# Design review: a nanobody against an unannotated Actinomycetota protein

Target, an unannotated protein from an Actinomycetota bacterium, possibly a single domain of it: MRFGCDGRDAATIYFDLHQRTLRHELYFLPAPEDQARKAELAIWVLQRNHDLYGTRFSMGPEGDIYLTGRLALEHLTVGELDRIIGVLYEVVERWFGAAVKIAYGPRT

Starting nanobody: QVQLVETGGGLVQAGGSLRLSCAASGNISNLLYMGWFRQAPGKQRELVAAILRSGRRYYADSVKGRFTISRDNTKGSVYLQMNSLKPEDTAVYYCAAIVLSSGLTSKAYWGRGTQVTVSS

Predicted starting complex, target first:
């Protein structure tokens, strides 16, 4: 079950041996069924990426929205990890409401 | 690890009310948000309501003014008060918690769902 009783989720930590990076991936919001809203949300997140640092919005194969990014392992410190976590919290707090309005909000 | 268990679903007549509860067990200290999602047969899942770490609440337009999300911060439990129910609210309702774990990953934990059926 992709979103039900099995409890399994798309969250991933992996070590990319070819790039020597730590990747982050945070589930942000499921795509709306309406195709026009999905397209509008996609454009909106691309515009937010213009000014984001340390993370970016990404769209998964089903159209769900994630925050993703990479950190070179040679730059990994407790301070840098804490900074990235803080950015992820702030992006969710700042932008989740706007994204919900686009995806599921009033049309008028 | 986080486990979510939904209760409170059932059969109700249009215009009626239900209260869904989602009991969370495990460590949610790094919670990003919790929410209720629903899925009707043959449709994609959709957000119903969400409550952020800060306590800010957001609703899908289809339920705004009729549904209220709330959270018990000490237990990590979340609730959905559903008033003025309509047949189109019929779906399986899932609780979810999005938790930033192990540094740079998030995990979305989902309950098994509870059926809500609204008869006309």
């Amino acid at each position: 079950m992709r979103f039900g009783c099995d409890g399994r989720d798309a969250a991933t930590i992996y070590f990319d041996l070819h790039q020597r990076t730590l990747r982050h991936e945070l589930y942000f919001l499921p795509a709306p069924e309406d195709q026009a809203r999905k397209a509008e949300l996609a454009i909106w997140v691309l515009q937010r990426n213009h000014d984001l640092y340390g993370t970016r919005f990404s769209m998964g194969p089903e159209g769900d929205i994630y925050l993703t990014g990479r950190l070179a392992l040679e730059h990994l410190t407790v301070g840098e990890l804490d900074r990235i976590i803080g950015v992820l919290y702030e992006v969710v707090e700042r932008w989740f409401g706007a994204a919900v309005k686009i995806a599921y909000g009033p049309r008028t | 690890q986080v486990q979510l268990v939904e209760t409170g679903g059932g059969l109700v007549q249009a215009g009626g009310s239900l209260r869904l509860s989602c009991a969370a067990s495990g460590n949610i200290s790094n919670l990003l948000y919790m929410g209720w999602f629903r899925q009707a047969p043959g449709k994609q899942r959709e957000l119903v309501a969400a409550i952020l770490r800060s306590g800010r609440r957001y609703y899908a337009d289809s339920v705004k003014g009729r549904f209220t999300i709330s959270r018990d911060n000490t237990k990590g439990s979340v609730y959905l008060q559903m008033n003025s129910l309509k047949p189109e609210d019929t779906a399986v309702y899932y609780c979810a918690a999005i938790v930033l774990s192990s540094g740079l990953t998030s995990k979305a934990y989902w309950g098994r769902g509870t059926q809500v059926t609204v008869s006309s």

The site combined a strand with a helical face. The nanobody lay against the target's strand residues L26, Y27 and F28, while its CDR2 covered helix residues Y89, E93 and F96 and its framework reached toward V100 and Y104. Both chains are numbered sequentially, without an antibody numbering scheme, and all mutations are in the nanobody.

Every structure and binding effect described here was computed, not measured.

## Round 1: T105I + A108I

In CDR3, T105 only grazed the target's E25, and A108 had no steady contact. The pair gave a predicted gain and became the running best. I105 packed against target H24 and E25, and I108 against Y27. The pose shifted, letting the nanobody's L104 pair its backbone with target E25 and touch I85. Larger nonpolar side chains probably helped seat CDR3 along the strand, though neither mutation was tested alone.

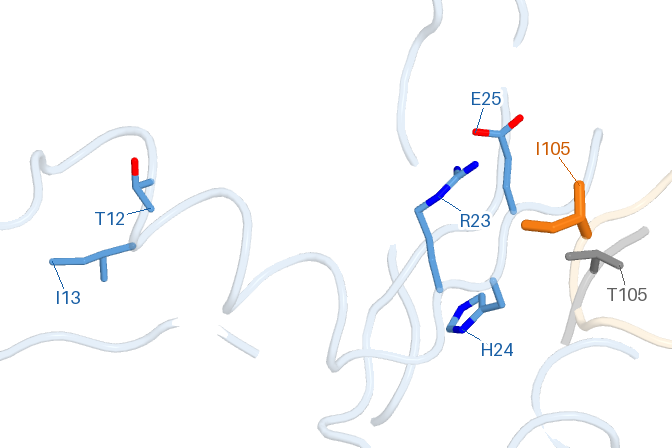
T105I beside target R23, H24 and E25, with the old side chain gray, the new one orange and target residues blue. The close-ups each come from a single predicted structure, whose polar contacts are dashed; a bond that most other predictions lack is treated as absent in the text.

## Round 2: N30G + L32V

In CDR1, N30 brushed the target's Y89, while L32 rested on L26 and Y89. Computed binding went up sharply, and both mutations were carried forward. G30 formed a backbone hydrogen bond to Y89, and V32 added target V92 to the leucine's contacts. Smaller residues may have let the loop settle closer to the helix.

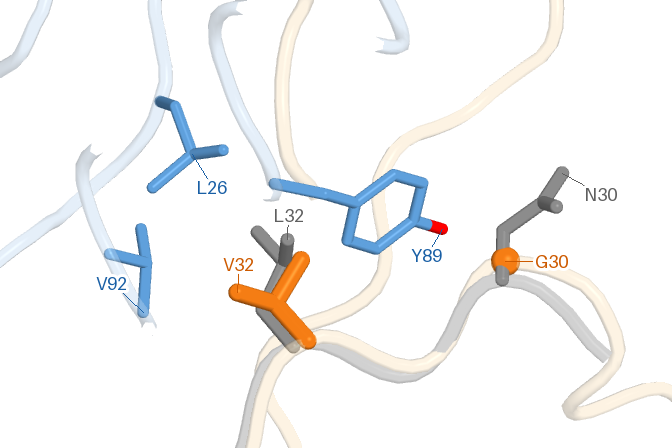
N30G and L32V with target L26, Y89 and V92.

## Round 3: S54Y + L104F

S54 in CDR2 hydrogen-bonded to the target's E93 through both backbone and side chain. L104 in CDR3 packed on target H24, L81 and I85 and paired with the E25 backbone. The combination was predicted to be damaging and was dropped. Y54 merely leaned on E93, and F104 lost H24 and the backbone pairing. Either ring may have been too bulky to preserve the hydrogen bonds.

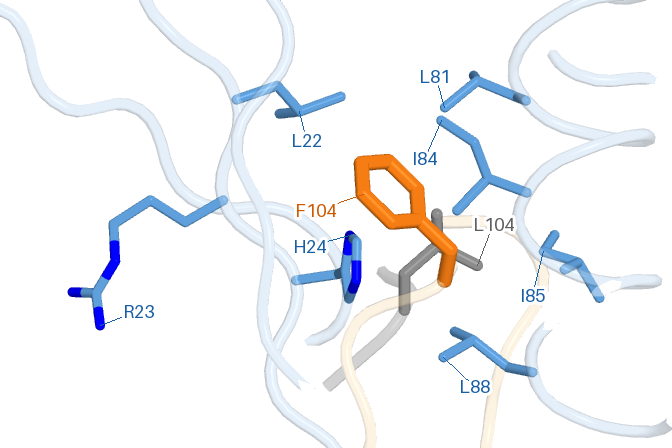
L104F among target H24, L81, I85 and their neighbours.

## Round 4: V32I + S106L

V32 sat against the target's L26, Y89 and V92. S106 in CDR3 touched target L26 and hydrogen-bonded to the backbones of E25 and Y27. The result was a large predicted loss, with no reliable pose to inspect. Leucine lacks serine's hydroxyl and plausibly crowded the strand, although the larger residue at 32 may have contributed.

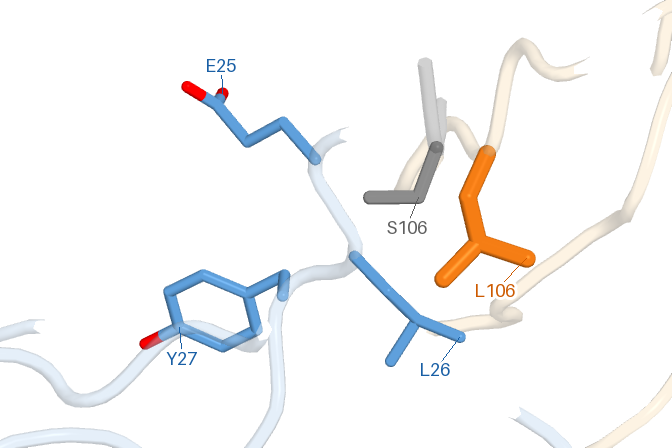
S106L laid onto the earlier pose, beside target E25, L26 and Y27.

## Round 5: L31A + L52F

L31 in CDR1 barely reached the target's Y89, and L52 in CDR2 lay on E93 and F96. The pair was predicted to be tolerated, leaving the running best in place. A31 made no steady contact, while F52 added target V92. New framework contacts appeared, but the nanobody's G30, S54 and D61 lost backbone hydrogen bonds, so the changes may have cancelled.

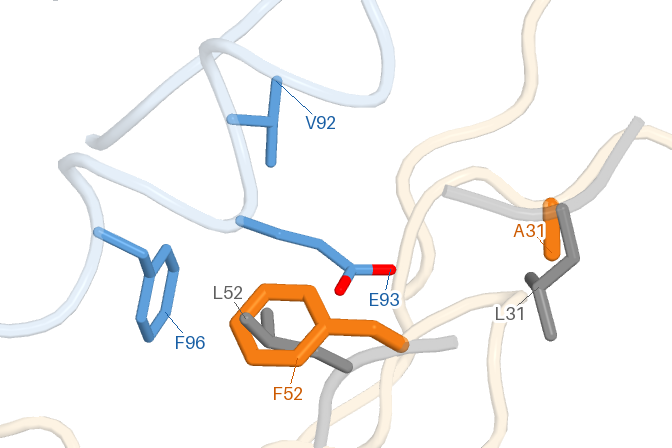
L31A and L52F with target V92, E93 and F96.

## Round 6: R53T + Y58L

In CDR2, R53 packed on the target's Y89, and Y58 covered F96, G97 and V100. Computed binding fell steeply. T53 hardly touched Y89, and L58 no longer reached V100. Reduced coverage of the helix is a possible cause, but the two mutations' effects could not be separated.

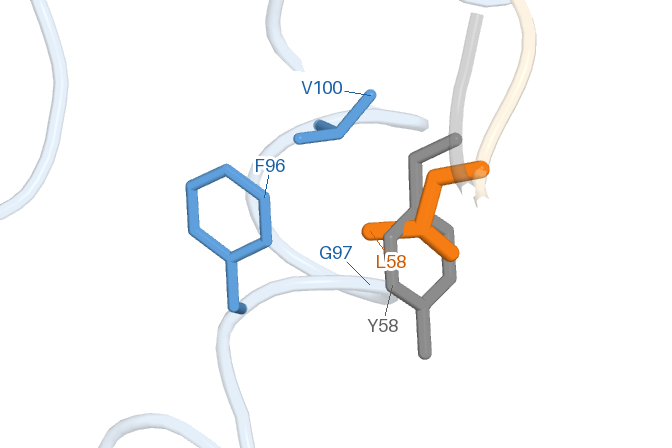
Y58L beside target F96, G97 and V100.

## Round 7: L31I + L100F

L31 grazed the target's Y89, and L100 in CDR3 lightly touched L26, L88 and Y89. These mutations were predicted to be severely damaging. F100 packed more fully on those same residues, but I31 had no steady contact and the nanobody's G30 lost its hydrogen bond. The ring or the branched isoleucine may have displaced CDR1.

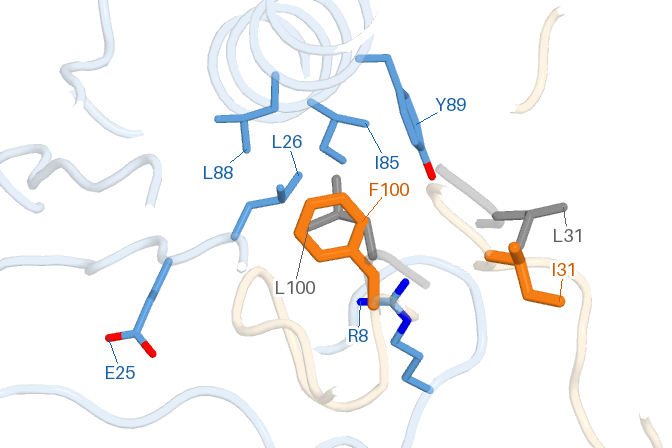
L31I and L100F near target L26, L88 and Y89.

## Round 8: R53P + L104D

R53 rested on the target's Y89, while L104 lay against H24, L81 and I85 and paired with E25. A large predicted loss followed, and the complex could not be modelled with confidence. Aspartate would put a charge on a largely nonpolar patch, and proline could distort CDR2. Either might suffice.

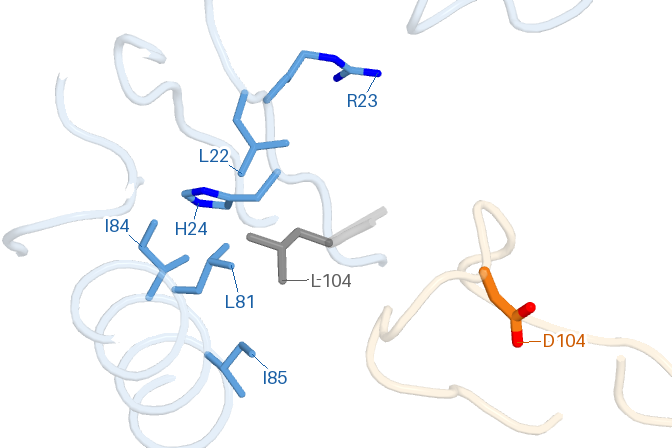
L104D laid onto the earlier pose, near target H24, L81 and I85.

## Round 9: V32Y + I105Q

V32 contacted the target's L26, Y89 and V92, and I105 lay along R23, H24 and E25. Computed binding went down substantially. Y32 added target L88 and a hydrogen bond to the Y89 backbone, but the nanobody's G30 lost its own bond to Y89. Q105 traded its packing for a hydrogen bond to the target's R23 backbone. The new polar contacts apparently did not repay crowding at 32 or lost packing at 105.

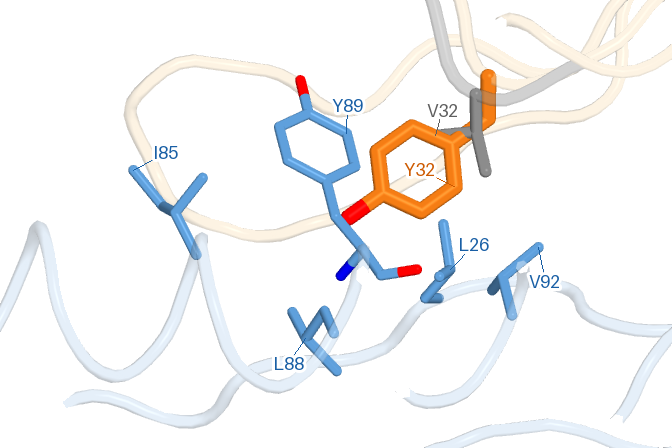
V32Y among target L26, L88, Y89 and V92.

## Round 10: I28L + K107T

Neither I28 in CDR1 nor K107 in CDR3 touched the target steadily. The pair was predicted to be advantageous and joined the running best. The new residues made no steady contact either, so the contacts do not explain the gain. An effect on loop shape is one possibility.

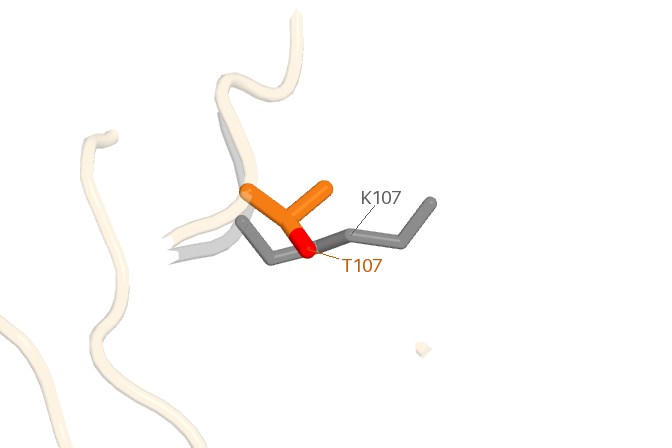
K107T, with no target residue close enough to be drawn.

## Round 11: Y33Q + S106W

Y33 in CDR1 hydrogen-bonded to the target's F28 backbone and packed on F28 and F96. S106 held the target strand at E25, L26 and Y27. The predicted loss was large, and no dependable pose emerged. Glutamine removed an aromatic ring from an aromatic patch, while tryptophan probably could not fit against the strand. Both bulky replacements of S106 had now accompanied this outcome, though each had a partner mutation.

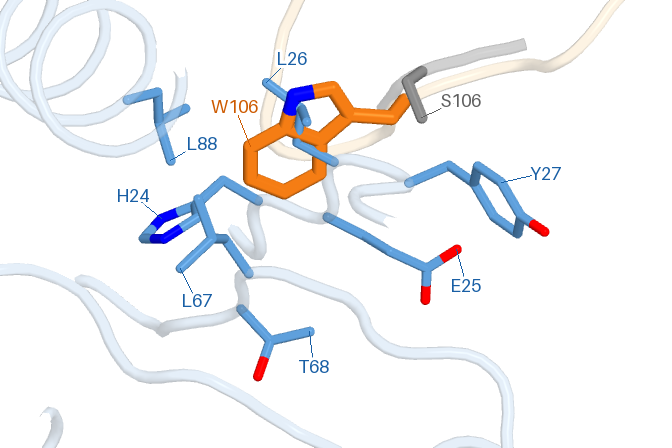
S106W laid onto the earlier pose, near target E25, L26 and Y27.

## Round 12: R57I + G103D

R57 in CDR2 had no steady contact, and G103 in CDR3 skimmed the target's L22 and R23. Computed binding was essentially unchanged, so neither mutation was kept. I57 and D103 stayed just as peripheral, which probably explains the tolerance. The nanobody's S54 lost its backbone bond to target E93 at no evident cost.

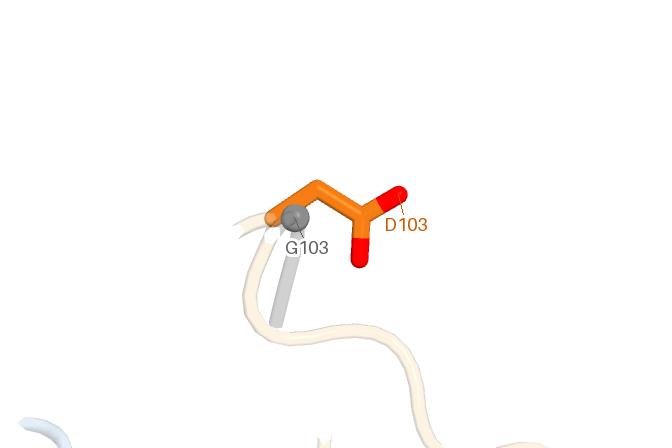
G103D, with no target residue near enough to be shown.

## Round 13: I98V + G103D

I98 in CDR3 packed on the target's Y27, and G103 lay at the edge of L22 and R23. This pair brought a predicted loss. V98 still touched Y27, but the nanobody's L100 came off target L26. Because G103D had been tolerated in round 12, I98V was the likelier cause, perhaps through looser CDR3 packing.

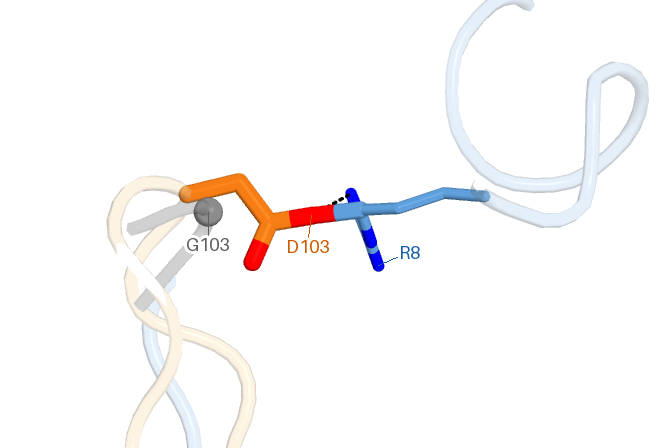
G103D near target R8.

## Round 14: L31F + R56H

L31 made only slight contact with the target's Y89, as did R56 in CDR2 with E93. Computed binding dropped markedly. F31 gained no packing, and although H56 hydrogen-bonded to E93, the nanobody's Q44 and L100 lost their packing on target E33 and L26, respectively. The contacts give no clear reason for so large a drop.

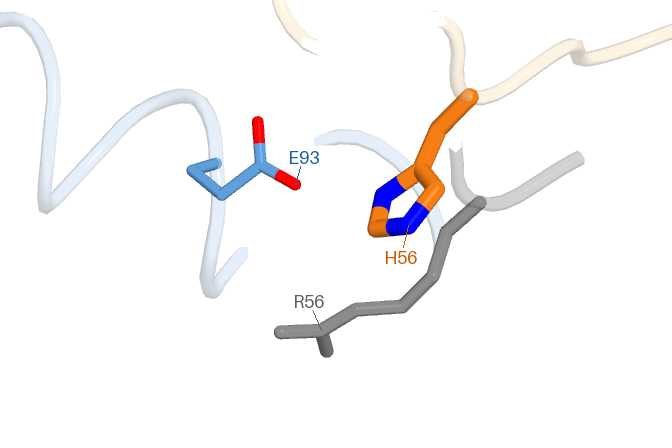
R56H beside target E93.

## Round 15: R57K + Y58N

R57 had no steady partner, while Y58 spanned the target's F96, G97 and V100. The mutations were predicted to be tolerated, and the running best stood. K57 made no steady contact, and N58 retained F96 and V100. An aromatic ring therefore seemed dispensable at 58.

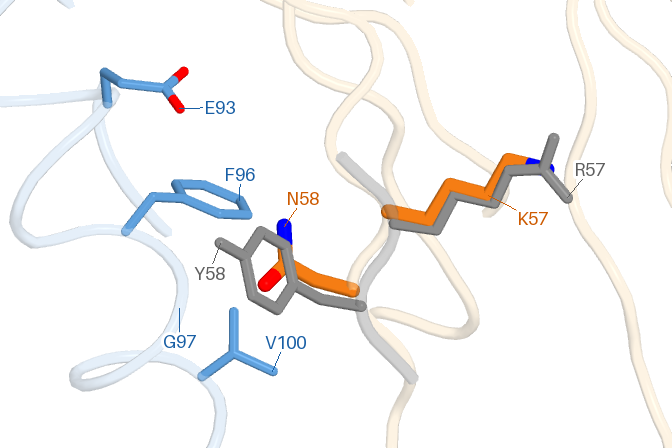
R57K and Y58N near target F96, G97 and V100.

## Round 16: R53N + I108V

R53 lay on the target's Y89, and I108 on Y27. There was no appreciable predicted change, and the pair was not retained. V108 kept Y27. N53 barely met Y89, but the nanobody's L31 gained a backbone hydrogen bond to it and L52 reached target V92. Since threonine had also loosened the Y89 contact, that loosening alone probably did not explain round 6.

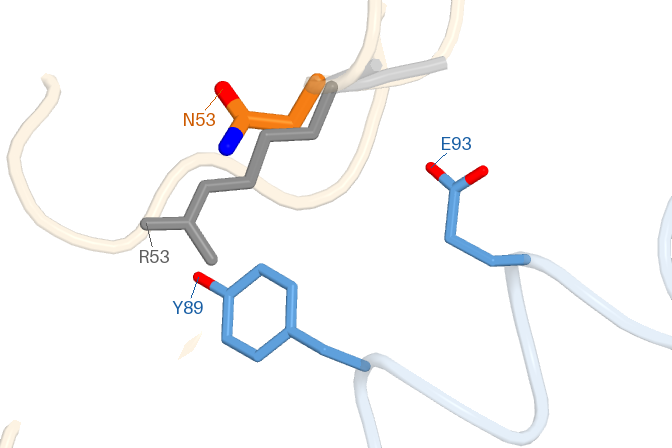
R53N with target Y89 and E93.

## Round 17: Y58V + I108L

Y58 packed on the target's F96, G97 and V100, and I108 on Y27. The pair was predicted to be damaging and was set aside. Both new residues kept those partners, but the nanobody's Y33 lost its packing on target F28. Leucine and valine at 58 had each appeared in losing pairs, whereas asparagine had not, hinting that hydrophobicity alone was insufficient there.

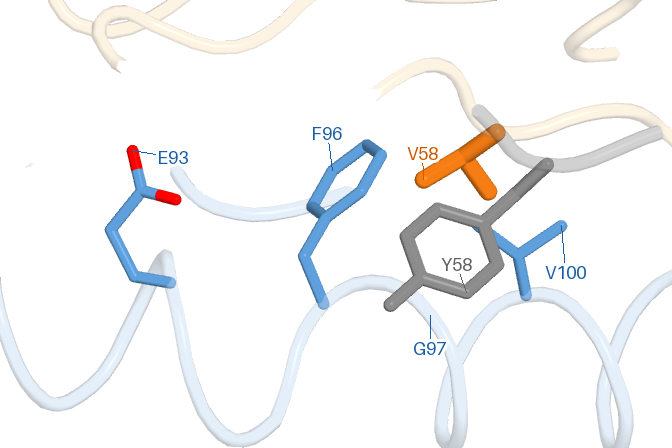
Y58V beside target F96, G97 and V100.

## The best design

The best design came from round 10 and carried I28L + N30G + L32V + T105I + K107T + A108I. It showed a large predicted gain over the start, with a confidently modelled interface.

Final nanobody: QVQLVETGGGLVQAGGSLRLSCAASGNLSGLVYMGWFRQAPGKQRELVAAILRSGRRYYADSVKGRFTISRDNTKGSVYLQMNSLKPEDTAVYYCAAIVLSSGLISTIYWGRGTQVTVSS

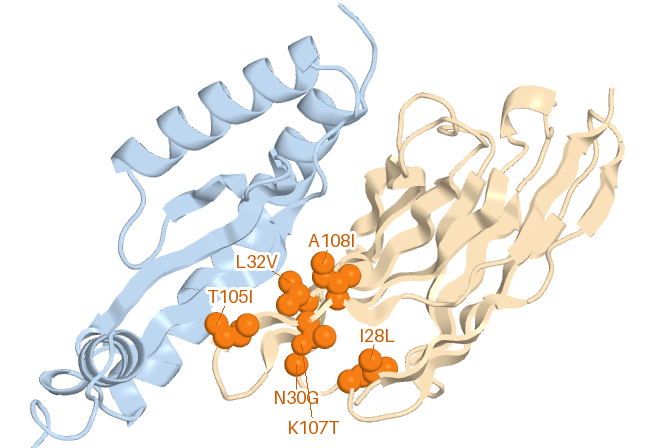
The final complex, with the target pale blue, the nanobody pale orange and side chains that differ from the start as orange spheres.

## What this target wants

The predictions favor a CDR3 that pairs backbone to backbone with the target's E25. On the nanobody, that means a small, hydrogen-bonding serine at 106, leucine at 104 against target H24, L81 and I85, and isoleucine at 105 along the strand. Target Y27 is best covered by isoleucine at 98 and isoleucine or valine at 108.

On the helical side, they favor a compact CDR1, with G30 and V32 against target Y89, and Y33 bridging target F28 and F96. Target E93 suits a small hydrogen-bond donor such as the nanobody's S54. Nanobody positions 57 and 103 appear permissive, and 53 and 58 each accepted asparagine. L28 and T107 are worth keeping, though their predicted benefit is unexplained.

The predictions argue against extra bulk at nanobody positions 32, 100 and 106, a ring or charge at 104, and a polar residue at 105. Since mutations always came in pairs, these single-position preferences remain inferences. Added contacts often accompanied a predicted loss, so a close fit that preserves the strand pairing looks more valuable than a larger side chain.